# Swapping side chains on a minibinder against arsenate reductase

The starting design was a 76-residue helical minibinder that laid its first two helices against a helix and a neighbouring strand of arsenate reductase from Gammaproteobacteria.

Target: MMSIIKIYGIRNCDTVKKALKYLINKNIPHQYIDLRTDSISENEFKTMLDVIGLEILINKRSTTFRSLTEYEKKNINYELVLKFPTLIKRPVLVQDKRIMVGFNEKEYANFLVN

Starting design: QSRAELAAAFATNVRNLGPDYGAEIIASLGRDGLPRLFRFYAREFLRDIRALSRRERRRGRRHLRRVIRAFRRRQQ

Modelled complex:
Amino acid sequence: MMSIIKIYGIRNCDTVKKALKYLINKNIPHQYIDLRTDSISENEFKTMLDVIGLEILINKRSTTFRSLTEYEKKNINYELVLKFPTLIKRPVLVQDKRIMVGFNEKEYANFLVN
Amino acid sequence: QSRAELAAAFATNVRNLGPDYGAEIIASLGRDGLPRLFRFYAREFLRDIRALSRRERRRGRRHLRRVIRAFRRRQQ
Repeated sequence: MMSIIKIYGIRNCDTVKKALKYLINKNIPHQYIDLRTDSISENEFKTMLDVIGLEILINKRSTTFRSLTEYEKKNINYELVLKFPTLIKRPVLVQDKRIMVGFNEKEYANFLVN
Repeated sequence: QSRAELAAAFATNVRNLGPDYGAEIIASLGRDGLPRLFRFYAREFLRDIRALSRRERRRGRRHLRRVIRAFRRRQQ
């Protein structure tokens, strides 16, 4: 039996809403984890980095990222992500060791089959 | 996934996403699965909104009543 799908996001994010609607319409059991109120653990963050890497995980187009110092931009770590959860791309979809970011119907269909 | 694990996930999701999420889940279950799972979800939903503000509880109860009414029409 596979683990429940975890979807990490922030409330009132349009892309997260689209992803949730997809999971609901496909009857995929899931657990929503709020990056602000639930906070990710250091182990979860490290696993995300190990699987998809910092380049894929971090939203460099966000206002939050653009407001960081040059040192902070080059040294994204767990403490910074806890302080500024919007640094993380949304949503992050996780099942066991499989991780993807963002929402695209074709990519979700492929992820949920495999 | 056990029934207990699914119930915990549903309760957490409704707390984080609000009663509209709960209503969409209940609506998506289809006619055949709805009686057993509907009662389960309704009980867990009502339990979980107790921790919310007075305004959010009122909104949650209104949304649940709308879903219950729609469910009963589909049963008939």

All structures and binding effects described here were computed, not measured.

Binder Q1, L6 and A9 rested on target I4, P29 and Q31, respectively. Further along helix 1, N13 hydrogen-bonded to the backbone of target H30 and Y32, N16 reached target R11, Y32 and D38, and L17 lay against target L20 and Y32. From helix 2, Y21, E24 and I25 gathered around target I24, with Y21 also bonding to target H30.

## T to Q at position 12

With T to Q at position 12, the design was predicted to bind better. On helix 1, threonine had grazed target Y32, whereas glutamine grazed target D38, contacts too light to explain the gain. This mutant became the running best.

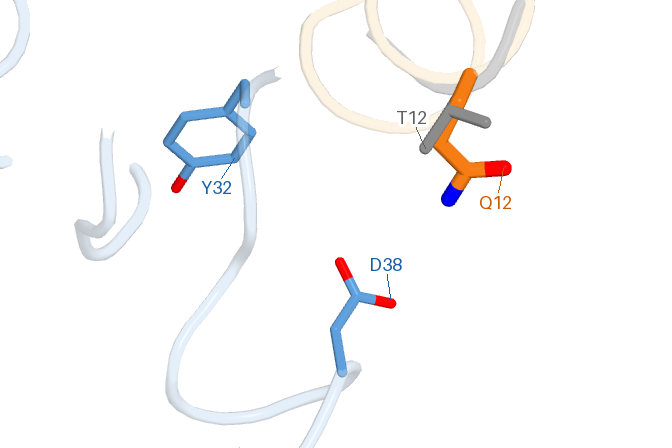
T to Q at position 12, with the old side chain gray, the new one orange and target Y32 and D38 blue. Each close-up shows one of several predicted models, with close polar atoms joined by dashes; the description keeps to bonds found in a majority of the models.

## N to H at position 13, E to N at 24, S to K at 28

Combining N to H at position 13, E to N at 24 and S to K at 28 made predicted binding far worse, leaving no reliable pose. In the running best, N13 had bonded to the target strand, E24 had leaned on target I24, and S28 had hydrogen-bonded to target N27 and the backbone of target I24. Any of the swaps could have been responsible.

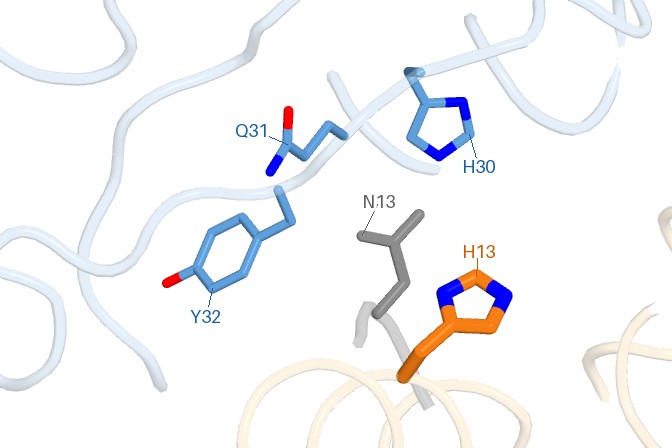
N to H at position 13, overlaid on the earlier pose, with target H30, Q31 and Y32.

## N to R at position 16, D to N at 32, I to V at 68

The mutant carrying N to R at position 16, D to N at 32 and I to V at 68 was predicted to bind far better. R16 kept the contacts with target R11 and Y32, hydrogen-bonded to target T37 and formed a salt bridge with target D38. On helix 2, N32 brushed target N25 and N27, where aspartate had made no lasting contact. Position 68, on helix 4, stayed out of the interface. The salt bridge was conspicuous, but this mutant alone could not assign the credit. All three swaps were carried forward.

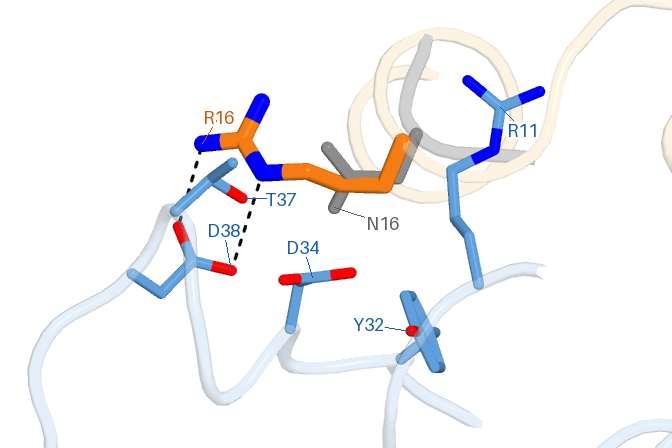
N to R at position 16, with target R11, Y32, T37 and D38.

## E to I at position 24

Predicted binding became far worse with E to I at position 24. Glutamate had rested on target I24, while isoleucine also engaged target K17, L20 and K21. The pose shifted, and binder Q12 lost a bond it had acquired to the backbone of target Y32, while binder Y21 stopped packing against target H30. The added hydrophobic contact may have pulled the binder out of register.

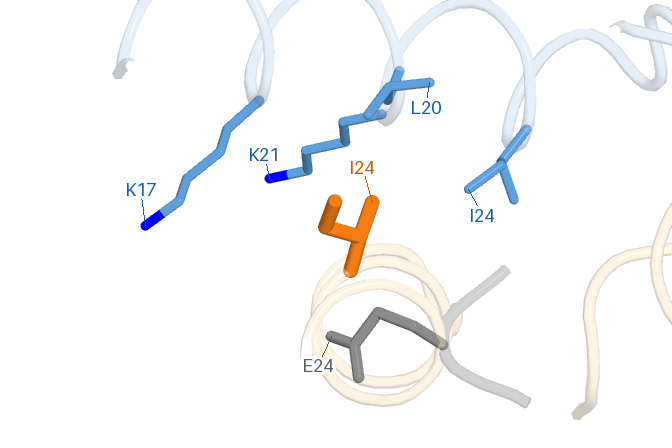
E to I at position 24, with the old binder overlaid on the new pose, beside target K17, L20, K21 and I24.

## N to W at position 13, L to W at 17, L to H at 34

Together, N to W at position 13, L to W at 17 and L to H at 34 were predicted to bind far worse. No convincing complex emerged. Loop residue L34 had only skimmed target N27, so the likelier trouble was fitting bulky indoles where N13 and L17 had met target Y32.

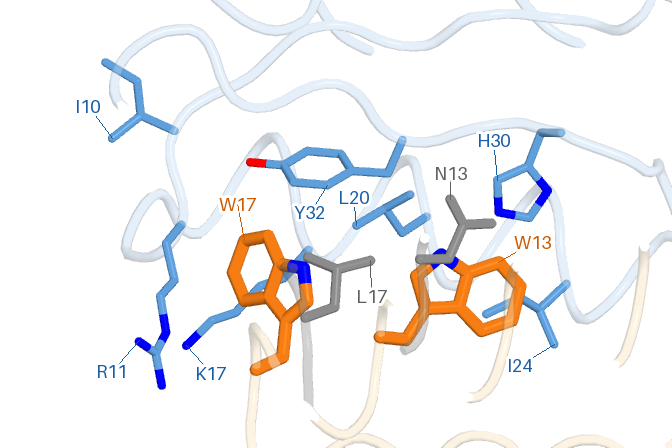
N to W at position 13 and L to W at 17, with target R11, L20, H30 and Y32.

## S to L at position 28

On its own, S to L at position 28 gave far worse predicted binding. Leucine still touched target I24 and N27, but its side chain could not replace serine's hydrogen bonds to them, which suggests that the small hydroxyl mattered. Binder Q12 also lost its backbone partner, target Y32, and a new salt bridge from binder E56 to target R11 did not compensate.

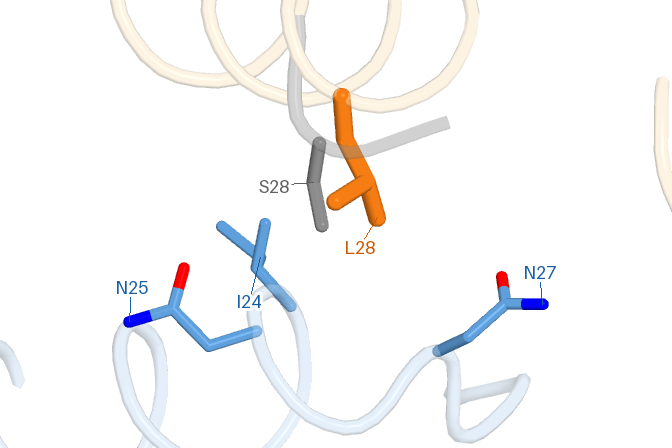
S to L at position 28, with target I24, N25 and N27.

## E to L at position 24, S to T at 28, N to H at 32

The combination of E to L at position 24, S to T at 28 and N to H at 32 was expected to bind far worse. L24 lay on target L20 instead of target I24, and H32 made no steady contact. T28 touched target I24 and N25 without recreating serine's hydrogen bonds, so a hydroxyl did not guarantee them in this setting. The swaps' separate effects were unresolved.

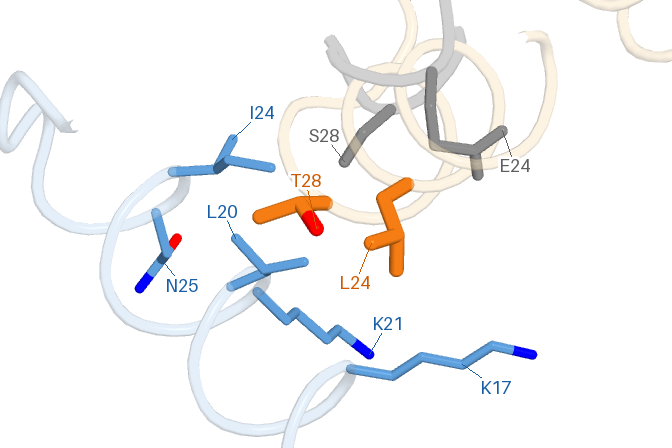
E to L at position 24 and S to T at 28, with the old binder overlaid on the new pose, beside target L20, I24 and N25.

## L to Y at position 17, Y to V at 21, S to I at 28

Modelled binding was far worse after L to Y at position 17, Y to V at 21 and S to I at 28, and the binder could not be placed with confidence. The old residues had covered target L20 and I24, and neither valine nor isoleucine could supply the side-chain hydrogen bonds to target H30 and N27.

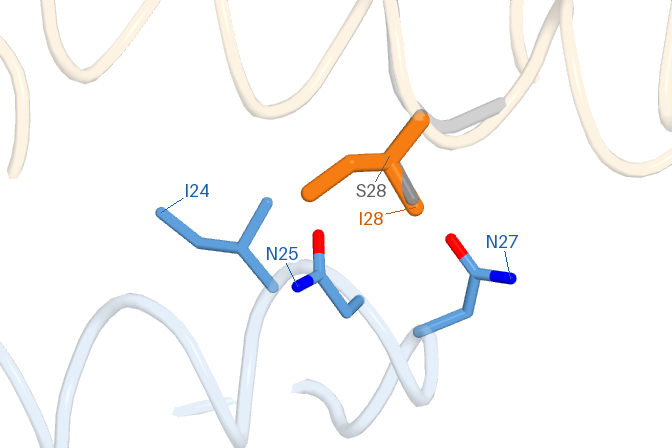
S to I at position 28, overlaid on the earlier pose, with target I24, N25 and N27.

## L to F at position 17

The mutant with L to F at position 17 was predicted to bind worse. Phenylalanine retained leucine's contacts with target L20 and Y32 and added target R11, while binder E24 came off target I24. The flat ring probably suited this hydrophobic patch less well despite its longer reach.

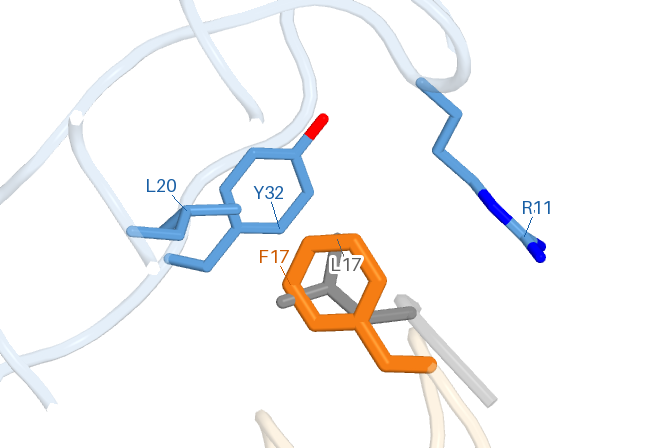
L to F at position 17, with target R11, L20 and Y32.

## L to K at position 17

Swapping L to K at position 17 made predicted binding far worse, with no trustworthy pose. Burying a charge where leucine had met target L20 and Y32 was presumably costly, especially near the positive target R11.

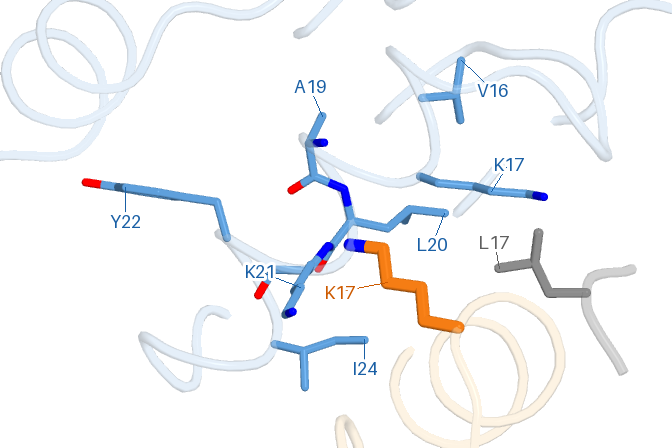
L to K at position 17, overlaid on the earlier pose, with target K17, L20, K21 and I24.

## L to Y at position 17

Taken alone, L to Y at position 17 was predicted to bind far worse and gave no settled complex. Since phenylalanine had still docked, the extra hydroxyl seems to have added unwelcome polarity or length beside target L20 and Y32.

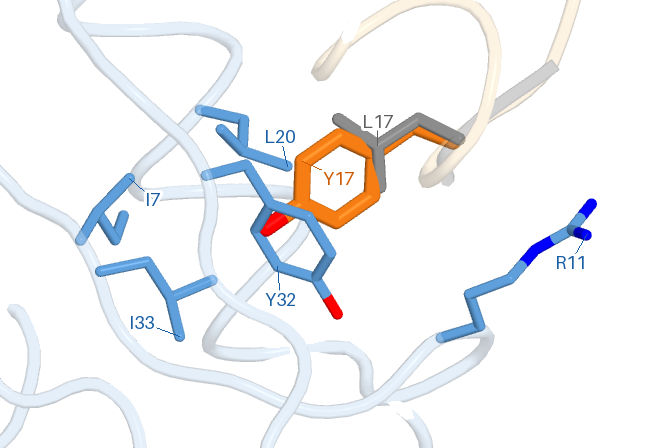
L to Y at position 17, overlaid on the earlier pose, with target R11, L20 and Y32.

## L to T at position 17

Computed binding was far worse for L to T at position 17, and the pose was uncertain. Short, polar threonine probably could not span target L20 and Y32 as leucine had.

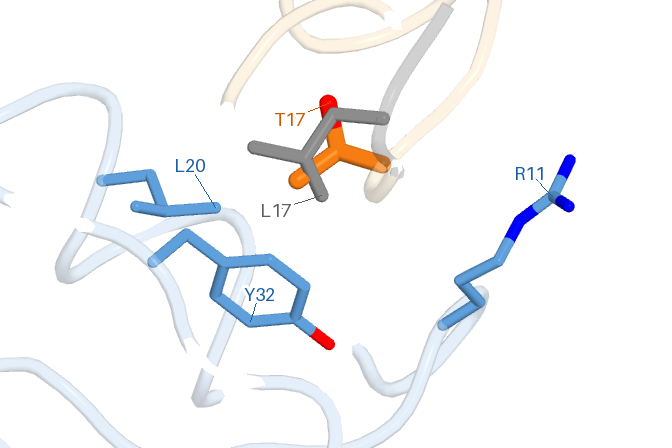
L to T at position 17, with target R11, L20 and Y32.

## R to N at position 16

After R to N at position 16, the design was predicted to bind better and became the running best. The restored asparagine traded the salt bridge with target D38 for a hydrogen bond, let go of target T37 and bonded to the backbone of target Y32. On helix 2, N32 now hydrogen-bonded to target N27 and the backbone of target N25, and L29 settled against target N27.

Arginine had therefore not been needed for the earlier large gain. That left the swaps at 32 and 68, with N32 the likelier source because it touched the target.

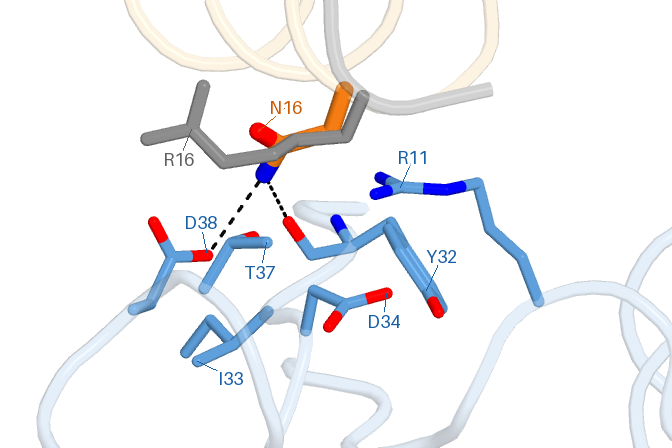
R to N at position 16, with target R11, Y32, T37 and D38.

## Q to F at position 1

Predicted binding was essentially unchanged by Q to F at position 1. Glutamine had bonded to the backbone of target M2 and touched target I4, whereas phenylalanine spread over target S3, I4 and P29. Packing apparently balanced the lost bond, and the running best kept glutamine.

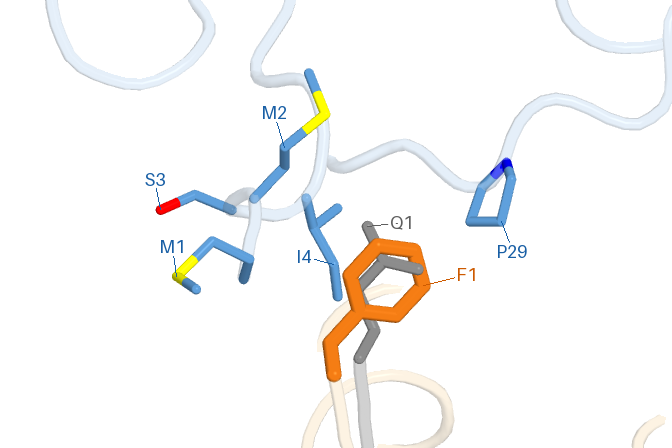
Q to F at position 1, with target M2, S3, I4 and P29.

## E to D at position 5, N to R at 13, N to W at 32

A mutant with E to D at position 5, N to R at 13 and N to W at 32 was expected to bind far worse and found no dependable pose. E5 had made no lasting contact, but both asparagines had bonded to the target's backbone. Their larger replacements were the natural suspects, though neither was tested alone.

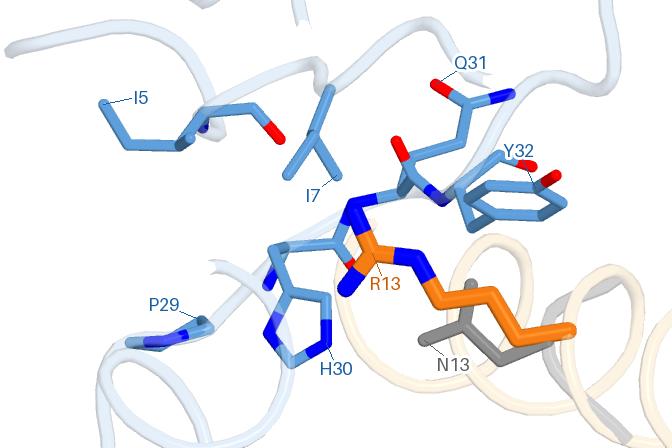
N to R at position 13, overlaid on the earlier pose, with target H30, Q31 and Y32.

## A to L at position 9, Y to L at 21, S to M at 28

Making A to L at position 9, Y to L at 21 and S to M at 28 left predicted binding far worse and the placement unresolved. The swaps added bulk where alanine had met target Q31 and removed the hydroxyls that had bonded to target H30, I24 and N27. Either effect could have contributed.

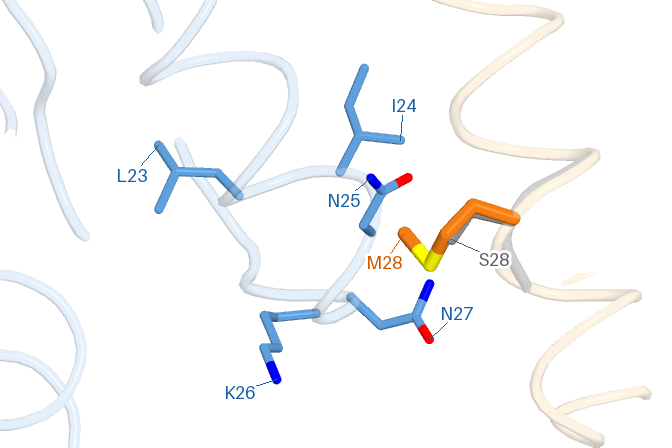
S to M at position 28, overlaid on the earlier pose, with target I24, N25 and N27.

## The final design and what the target wants

The overall best carried T to Q at position 12, D to N at 32 and I to V at 68, and was predicted to bind far better than the start, with a confidently modelled interface.

Final design: QSRAELAAAFAQNVRNLGPDYGAEIIASLGRNGLPRLFRFYAREFLRDIRALSRRERRRGRRHLRRVVRAFRRRQQ

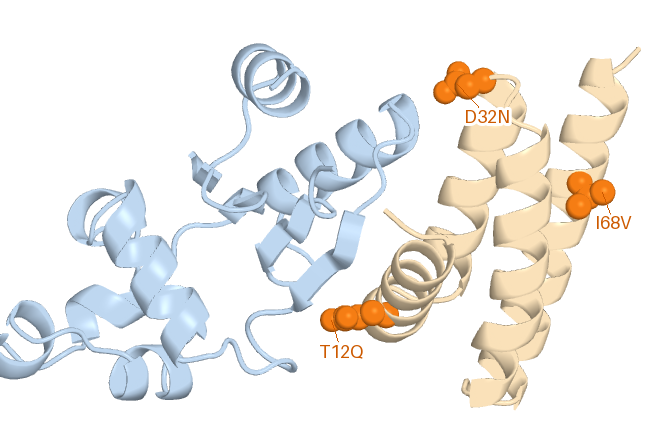
The final complex, with the target pale blue, the binder pale orange and side chains that differ from the start as orange spheres.

On helix 1, the predictions favored neutral amides along the target strand. Q12, N13 and N16 all bonded to the backbone of target Y32, although N13 was only ever replaced alongside other residues. Beside them, position 17 needed a hydrophobe of leucine's size and shape against target L20 and Y32.

On helix 2, the favored arrangement had Y21 covering target L20 and I24 while bonding to target H30, with small, polar S28 and N32 bonding to target N27 and the nearby backbone. Of these, only S28 was tested singly. At the periphery, position 1 accepted either glutamine or phenylalanine.

The predictions argued against charged, polar or aromatic residues at 17, isoleucine at 24, leucine at 28 and probably bulk at 13. Extra packing or a new salt bridge was generally a poor trade when it disturbed the central hydrogen bonds to the target's backbone.